Scientist: The target is a DUF3107 family protein from an Acidimicrobiia bacterium.
Target sequence: MRVRIGLADTGTDVDVDIEDADAFVAELQEAIDSDKSLIWVEDPERGRYAIAVGKIAYVHIEGEQTRSVGLR
Starting nanobody, numbered sequentially along the chain: QVQLQESGGGLVQAGGSLRLSCAASGSDFFLNPLGWYRQAPGKQRELLASIILGGRTNYADSVKDRFTISRDNAKNTVYLQINSLKPEDTAVYYCNSYFPGPGDGGYDYWGQGTQVTVSS

The predicted pose of the binder on its target:
């Protein structure tokens, strides 16, 4: 599933392909609740991102129909 | 579809306080920027306070010492504490959620509003 992570201050975003969006959302909520500084995101094509939780403005999860089958 | 419902408004004397609530239907509303706006008759809607996913808040200069935005993600609810109310705070108060879309095509969801009336 494609996930767009909007970053504060610069107005940029990061597009990543995440296998389990529900698990990512649960991890994100745990990071917020635990006041963690960082969350790690893996994209099979683009590698790993370390993102400052406090800089995340929004997360947009695209539907399952944008997910490629059989690949990446 | 997100539906937003404000509550907690009412008639209050100057110097008083209210706590406004905005309940959201739909999953994971915390993923998007949330804000409180108000609109007095004949005036444009103005942004008062916002909170982003990561927890950063921003306030309009006119209210930053009297208003506090907060949220409870487990209850899908955002709050606005409004203190030291003045007659000029009389307005309809709206909750907002912004959903980003492709390009410039983001979309705002608005509640129906809750009336705050401050008597002198």
């Amino acid at each position: 599933m494609r996930v767009r992570i909007g970053l504060a201050d610069t107005g940029t975003d990061v597009d990543v392909d995440i296998e389990d969006a529900d698990a990512f959302v649960a991890e994100l909520q745990e990071a917020i609740d635990s006041d963690k500084s960082l969350i790690w995101v893996e994209d099979p094509e683009r590698g790993r991102y370390a993102i400052a939780v406090g800089k995340i403005a929004y997360v947009h999860i695209e539907g399952e129909q944008t997910r490629s089958v059989g690949l990446r | 579809q997100v539906q937003l419902q404000e509550s907690g408004g009412g008639l209050v004397q100057a110097g008083g306080s209210l706590r406004l609530s905005c309940a959201a239907s739909g999953s994971d509303f915390f993923l998007n920027p949330l804000g409180w706006y108000r609109q007095a008759p004949g005036k444009q809607r103005e942004l008062l306070a916002s909170i982003i996913l990561g927890g950063r808040t921003n306030y309009a200069d006119s209210v930053k010492d009297r208003f506090t935005i907060s949220r409870d993600n487990a209850k899908n609810t955002v709050y606005l504490q409004i203190n030291s109310l003045k007659p000029e705070d009389t307005a309809v108060y709206y909750c907002n959620s912004y959903f980003p879309g492709p390009g410039d095509g983001g979309y705002d969801y608005w509640g129906q509003g809750t009336q705050v009336t401050v008597s002198s």
Every gain, loss or absence of change we discuss is a computational estimate, as are the structures; none of it has been measured. For trial 1, the edit is Phe30 to Leu in CDR1. What happens?

Colleague: It ranks far lower, so the starting design stays as the parent sequence. Binder Phe30 lies against target Val25, Gln29 and Ile32. With Leu there, the model no longer settles on a trustworthy arrangement, so there are no new contacts to read. Leu is still greasy but smaller and not aromatic, which suggests that the ring's size or character matters here.

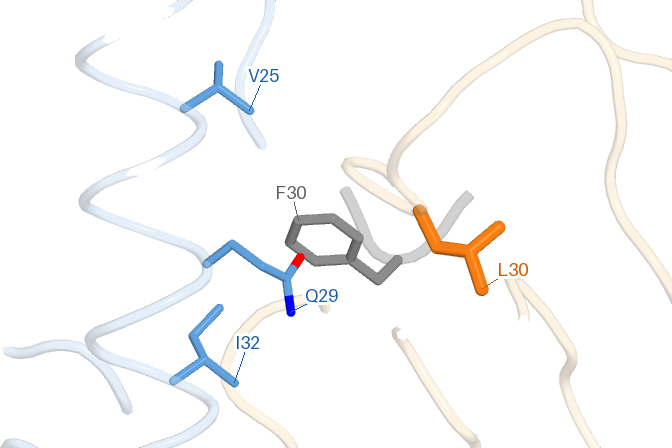
Close-up of Phe30 to Leu, with the old side chain gray, the new one orange and target residues Val25, Gln29 and Ile32 blue. Only one of the repeated predictions is pictured each time, with dashes for its possible hydrogen bonds; the description keeps to bonds found in a majority of the models.

Scientist: Trial 2 moves to CDR3, with Phe99 to Asp. How does that compare with the starting design?

Colleague: It ranks about level, and the edit is not carried forward. In the parent sequence, Phe99 has no lasting contact with the target, and Asp99 only grazes target His60. Elsewhere, binder Arg56 moves away from target Lys55, a neighbor of the same charge. Little is lost or gained at position 99, which probably explains the flat result.

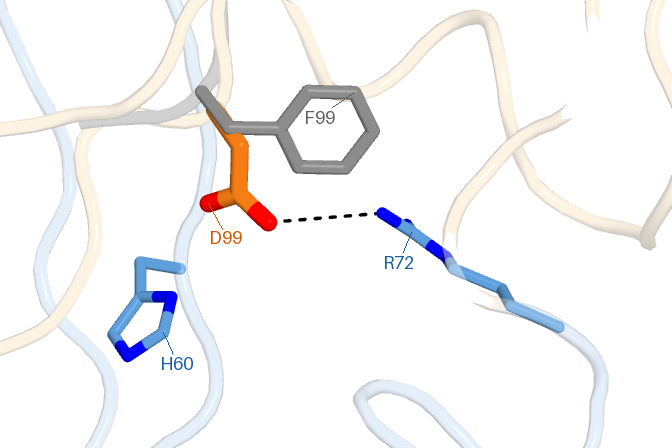
Close-up of Phe99 to Asp, with target residues His60 and Arg72.

Scientist: Trial 3 makes two edits together: Pro33 to Ile in CDR1 and Pro102 to Arg in CDR3. Where does the pair land?

Colleague: The pair ranks higher and becomes the new parent sequence. Pro33 touched only target Tyr58; Ile33 reaches both Ala57 and Tyr58. Pro102 touched nothing steadily, whereas Arg102 forms salt bridges with target Asp13 and Asp15, though it also lies against Arg4, which is positively charged too. Binder Phe99, unedited, now meets Tyr58 and His60. Extra greasy contact and charge pairing could both help, but this trial can't divide the credit.

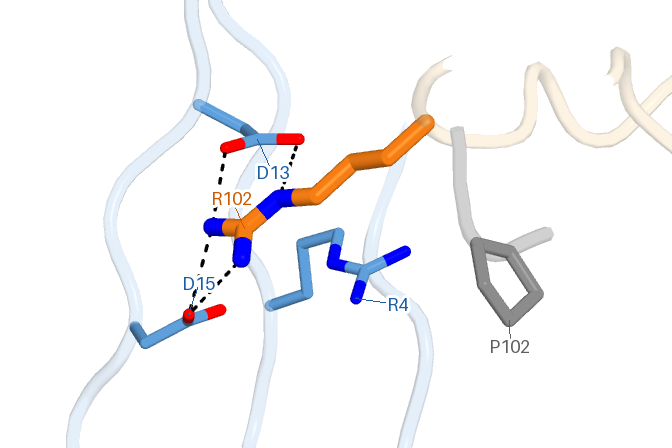
Close-up of Pro102 to Arg, with the old binder laid onto the new pose and target residues Arg4, Asp13 and Asp15.

Scientist: From that parent sequence, trial 4 tries Leu53 to Ile in CDR2. Does the swap matter?

Colleague: Yes, it ranks lower, and Leu53 stays. Leu53 sits among target Leu28, Ile32, Ile56, Tyr58 and Val59, while its backbone hydrogen-bonds with the backbone of Ala57. Ile53 keeps that hydrogen bond and most of the neighbors but loses Ile32. The two side chains are equally greasy, so the likely issue is shape: Ile branches closer to the backbone and fills the space differently.

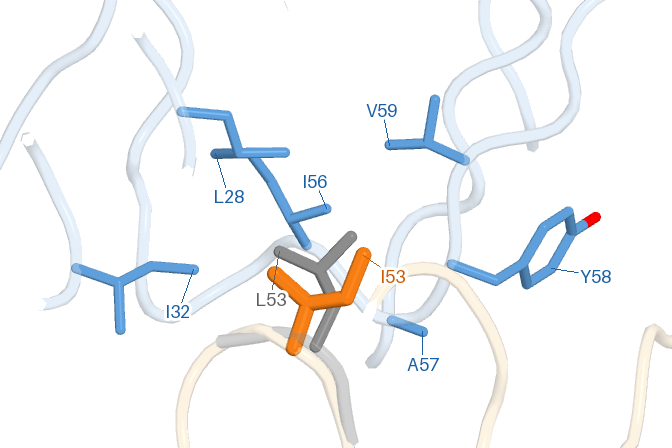
Close-up of Leu53 to Ile, with target residues Leu28, Ile32, Ile56, Ala57, Tyr58 and Val59.

Scientist: Trial 5 pairs Leu31 to Val with Leu53 to Asp. What do the predictions say?

Colleague: Binding is predicted to diminish greatly, and the parent sequence is unchanged. Leu31 normally rests on target Val59 and shares a backbone-to-backbone hydrogen bond with it; Leu53 has the greasy surroundings just described. The variant yields no dependable pose. A charged Asp among greasy residues is a plausible cause, but the two edits came together, so the blame can't be assigned yet.

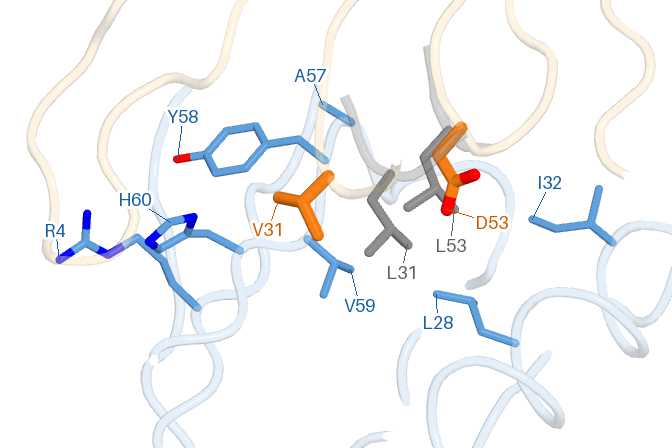
Close-up of Leu53 to Asp and Leu31 to Val, with the variant laid onto the earlier design's pose and target residues Arg4, Leu28, Ile32, Ala57, Tyr58, Val59 and His60.

Scientist: Next to it, trial 6 changes the binder's Gly54 to Leu. What follows?

Colleague: A far lower rank, so Gly54 remains. This glycine's backbone hydrogen-bonds with the backbone of target Ile56. Once Leu is there, the model finds no reliable placement. Glycine has no side chain, so the added bulk may simply not fit.

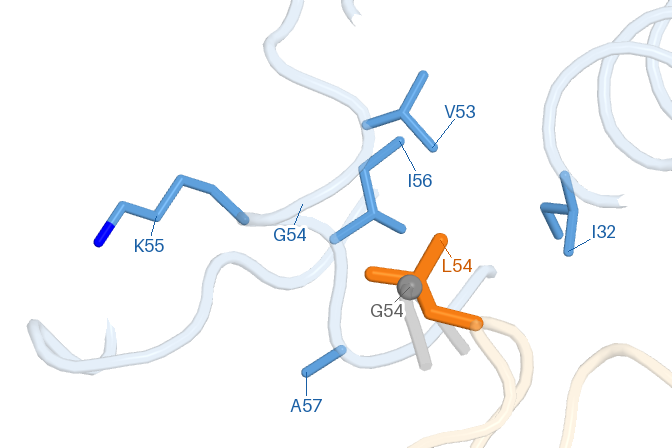
Close-up of binder Gly54 to Leu, with target residues Ile32, Val53, Gly54, Lys55, Ile56 and Ala57.

Scientist: Trial 7 is Leu31 to Tyr, this time with nothing else altered. Better or worse?

Colleague: Worse: it ranks lower and is dropped. Tyr31 keeps the backbone hydrogen bond with target Val59, but its side chain now leans on Val25 instead of Val59. Nearby, binder Phe30 loses its contact with Ile32. The larger ring seems to disturb a snug greasy arrangement.

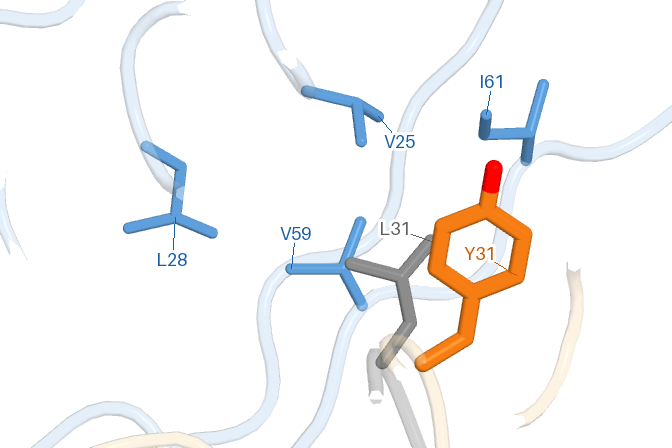
Close-up of Leu31 to Tyr, with target residues Val25, Leu28, Val59 and Ile61.

Scientist: In trial 8, Ile52 in CDR2 becomes Ser. Does that register?

Colleague: It does, as a lower rank, and the parent sequence keeps Ile52. Both residues touch target Ala57, so the list of contacts hardly changes. Ser is smaller and polar, however, and presumably offers Ala57 a poorer greasy surface.

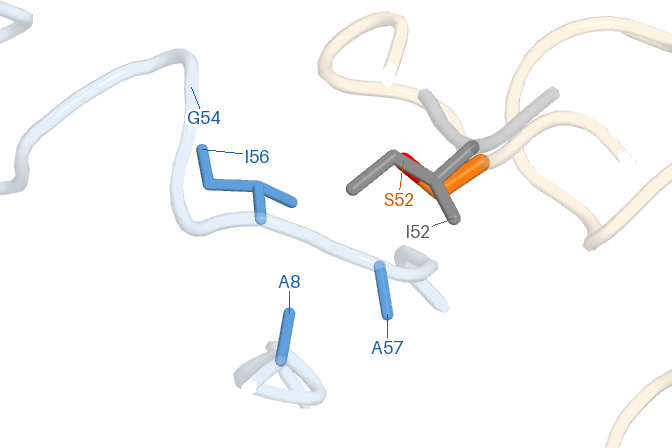
Close-up of Ile52 to Ser, with target residues Ala8, Gly54, Ile56 and Ala57.

Scientist: Trial 9 puts in two tyrosines, Leu53 to Tyr and Arg56 to Tyr. How does the double edit fare?

Colleague: It falls far down the ranking, and neither edit is kept. The parent's Leu53 fills its greasy site, and Arg56 forms a salt bridge with target Asp9. No convincing pose emerges for the variant. Tyr56 can't supply the positive charge, and Tyr53 is much bulkier than Leu; either could hurt, and this trial doesn't separate them.

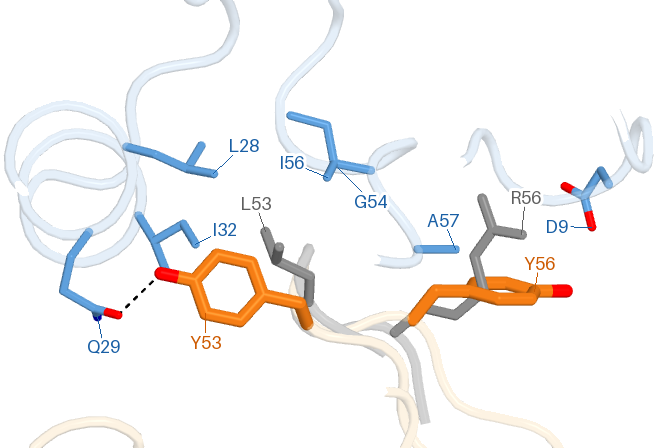
Close-up of Leu53 to Tyr and Arg56 to Tyr, with target residues Asp9, Leu28, Gln29, Ile32, Gly54, Ile56 and Ala57.

Scientist: Trial 10 changes Phe29 to Ile in CDR1. What is the effect?

Colleague: This edit is predicted to boost binding, and it joins the parent sequence. Neither Phe29 nor Ile29 has a steady contact with the target. Around it, binder Leu31 picks up target Val25, and Arg56 is no longer close to Lys55. Those are small shifts, and they don't firmly explain the gain.

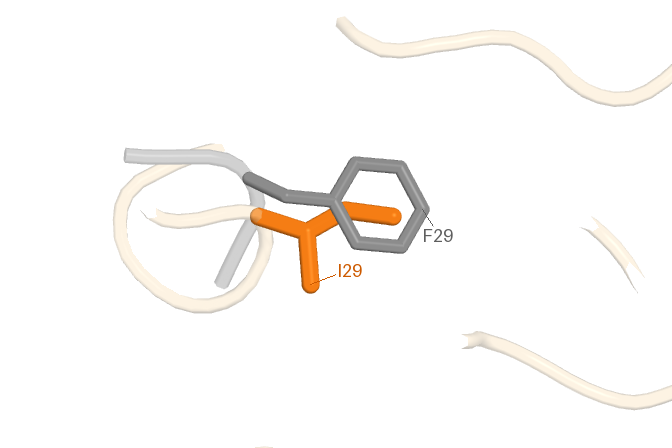
Close-up of Phe29 to Ile, where no target residue is close enough to be drawn.

Scientist: Trial 11 stays in CDR1 with Ser27 to Gln. Any change?

Colleague: None to speak of; it ranks about the same, and Ser27 is retained. Neither side chain holds onto the target, which fits a neutral result.

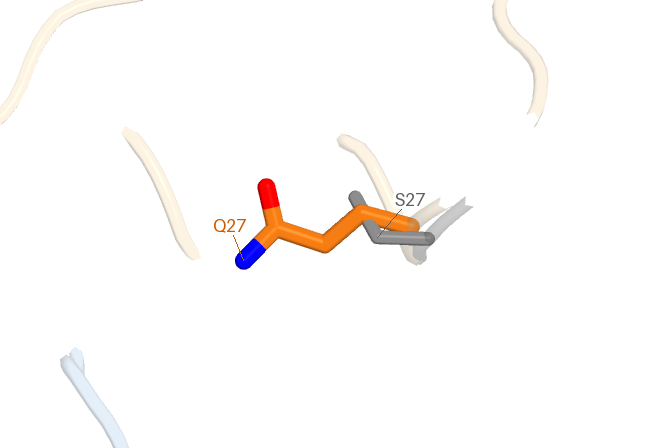
Close-up of Ser27 to Gln, where no target residue is close enough to be drawn.

Scientist: Trial 12 takes Leu53 to Asp by itself. What does it show?

Colleague: It ranks far lower, even with Leu31 left intact, and is set aside. So Asp53 alone is enough for a large predicted loss, though trial 5 still doesn't tell us what Val31 does. Again no reliable pose appears. Leu53 is surrounded by target Leu28, Ile32, Ile56, Ala57, Tyr58 and Val59, a poor setting for a negative charge.

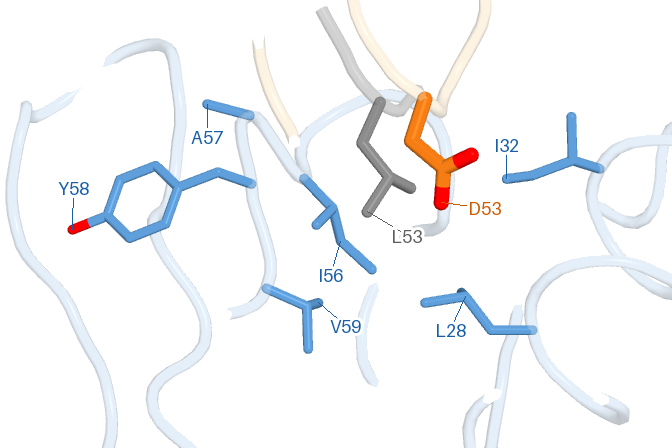
Close-up of Leu53 to Asp, with the variant laid onto the earlier design's pose and target residues Leu28, Ile32, Ile56, Ala57, Tyr58 and Val59.

Scientist: Trial 13 combines Leu53 to Val with Asp104 to Gln in CDR3. And the outcome?

Colleague: A lower rank, with the parent sequence unchanged. Val53 keeps its backbone hydrogen bond with target Ala57 and still touches Ile56, Ala57 and Tyr58, but loses Leu28, Ile32 and Val59. The shorter side chain probably reaches less of the site. Position 104 has no steady contact with either residue, but its share in the result is untested.

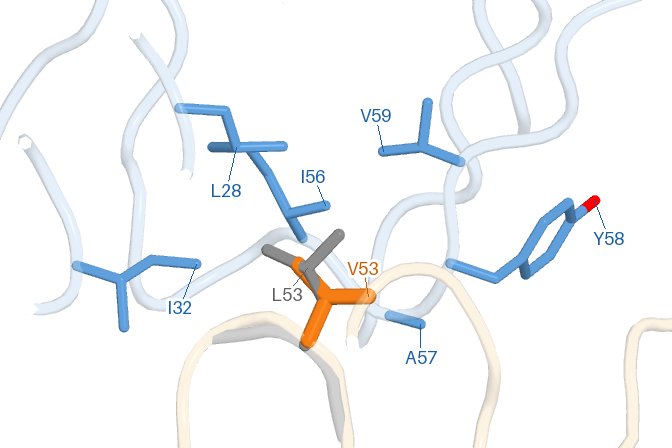
Close-up of Leu53 to Val, with target residues Leu28, Ile32, Ile56, Ala57, Tyr58 and Val59.

Scientist: Back at the binder's Gly54, trial 14 installs Tyr. Does an aromatic residue fare differently from Leu?

Colleague: No, it also ranks far lower, and Gly54 stays. Here a pose does form: Tyr54 keeps the backbone hydrogen bond with target Ile56 and even adds contact with target Val53 and Gly54. Those additions don't rescue it, so the cost may lie in making room for a large side chain.

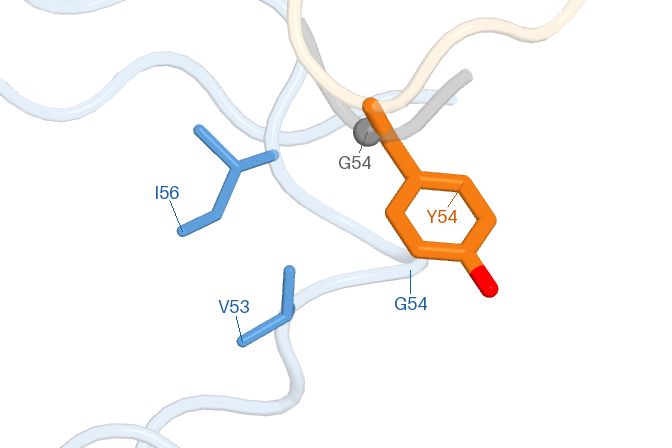
Close-up of binder Gly54 to Tyr, with target residues Val53, Gly54 and Ile56.

Scientist: Trial 15 tries Trp at that same glycine. Where does it rank?

Colleague: Far below the parent sequence, so it goes no further. The model gives no pose worth interpreting. Leu, Tyr and Trp differ in chemistry but all add bulk, which makes size the simplest shared explanation.

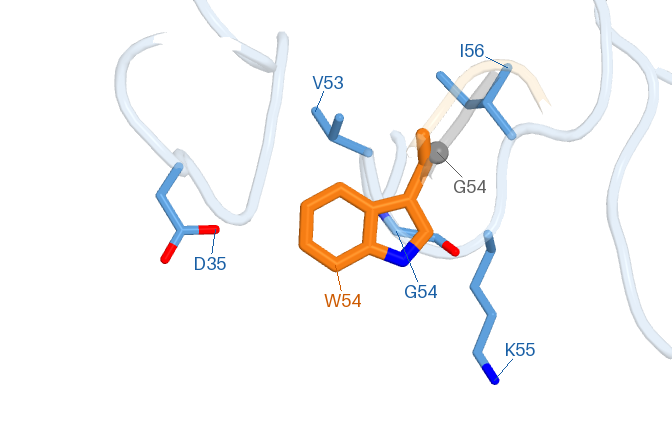
Close-up of binder Gly54 to Trp, with target residues Asp35, Val53, Gly54, Lys55 and Ile56.

Scientist: Trial 16 repeats Phe99 to Asp, now in a parent sequence carrying Ile29, Ile33 and Arg102. What does it do here?

Colleague: This time it ranks higher and becomes the new parent sequence. Phe99 had been touching target Tyr58 and His60; Asp99 hydrogen-bonds to His60. The whole pose shifts as well. Binder Asn73 gains a hydrogen bond to target Asp33, the backbone of Gly101 gains one to Arg4, and Arg102 leaves Arg4 and Asp13 to lie against His60. The new polar contacts may outweigh the lost salt bridge. The same edit was neutral in the starting design, so its value appears to depend on context.

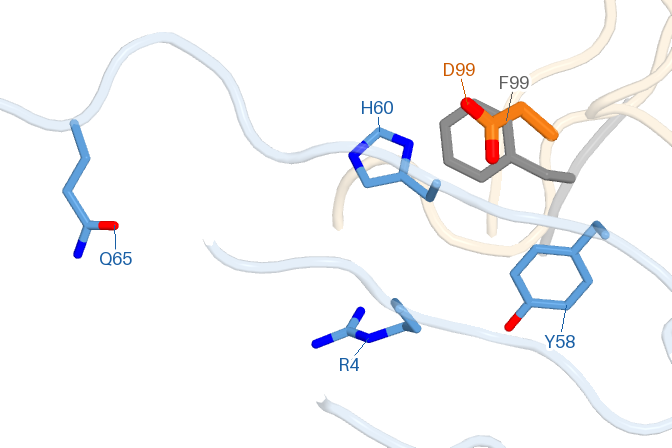
Close-up of Phe99 to Asp, with target residues Arg4, Tyr58, His60 and Gln65.

Scientist: Trial 17 retests Ser27 to Gln in this new parent sequence. Is the answer different?

Colleague: It is another tie, and Ser27 stays. Neither residue engages the target in a lasting way, so the position still looks indifferent to this swap.

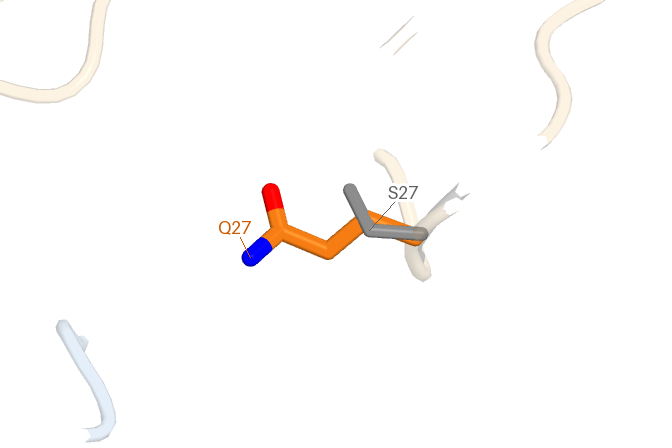
Close-up of Ser27 to Gln, where no target residue is close enough to be drawn.

Scientist: Trial 18 replaces the new Asp99 with Gly. What happens to the interface?

Colleague: Predicted binding diminishes sharply, and Asp99 is kept. Gly99 loses the hydrogen bond to target His60, and the Asn73 bond to Asp33 and the Gly101 bond to Arg4 vanish too. There are replacements: Pro100 meets His60, Gly101 bonds with the backbone of Ile61, and Arg102 forms a salt bridge with Asp22. They don't compensate, perhaps because Gly has no polar side chain to offer His60.

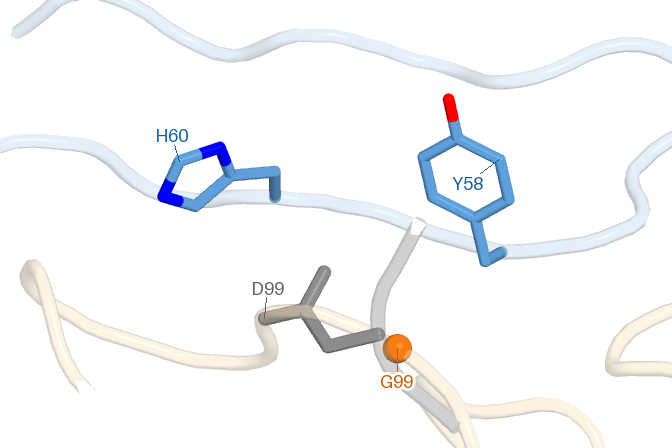
Close-up of Asp99 to Gly, with target residues Tyr58 and His60.

Scientist: Finally, trial 19 takes Ile33 to Pro, the residue the starting design had. How does it rank?

Colleague: Far lower, so Ile33 stays. Pro33 makes only faint contact with target Ala57 and Tyr58, and the hydrogen bonds from Asn73 to Asp33 and from Asp99 to His60 disappear. Ile probably gives a better greasy surface against Ala57. This isolates position 33 in the latest parent sequence, though not in the starting design.

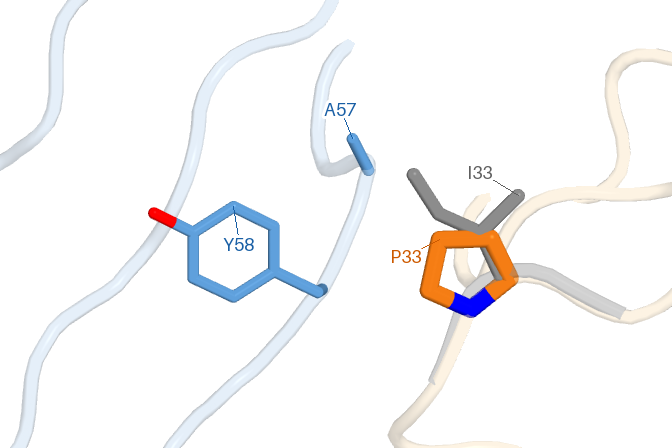
Close-up of Ile33 to Pro, with target residues Ala57 and Tyr58.

Scientist: Which sequence is the overall best, then?

Colleague: The one from trial 16, with Ile29, Ile33, Asp99 and Arg102. It ranks far higher than the start, and its modelled interface carries moderate confidence.
Final sequence: QVQLQESGGGLVQAGGSLRLSCAASGSDIFLNILGWYRQAPGKQRELLASIILGGRTNYADSVKDRFTISRDNAKNTVYLQINSLKPEDTAVYYCNSYDPGRGDGGYDYWGQGTQVTVSS

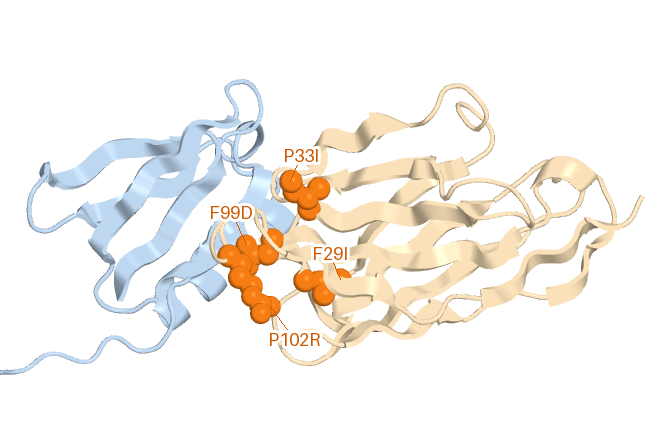
The whole final complex, with the target pale blue, the binder pale orange and the side chains that differ from the start shown as orange spheres.

Scientist: What does this target want from a binder?

Colleague: The predictions favor a greasy core with polar contacts at its edges. Leu53 is central: Ile ranks lower, Asp far lower, and Val and Tyr also lose ground, though each of those came with a second edit. Phe30 is favored over Leu beside target Val25, Leu28, Gln29 and Ile32. Leu31 is favored over Tyr, Ile52 over Ser, and Ile33 over Pro near Ala57.

At position 54, keep glycine; all three bulky replacements rank far lower. At position 99, Asp suits His60 in the final setting, where Gly does badly, but it brought no gain in the starting design. Keeping Arg56 opposite target Asp9 makes sense on charge, though it was changed only alongside Leu53. Arg102 arrived with Ile33, so its own worth is unproven. Ile29 helps for reasons the contacts don't reveal, and position 27 accepts Ser or Gln equally.

Above all, avoid placing charge in the greasy core or bulk at Gly54, and don't judge an edit by its number of contacts alone.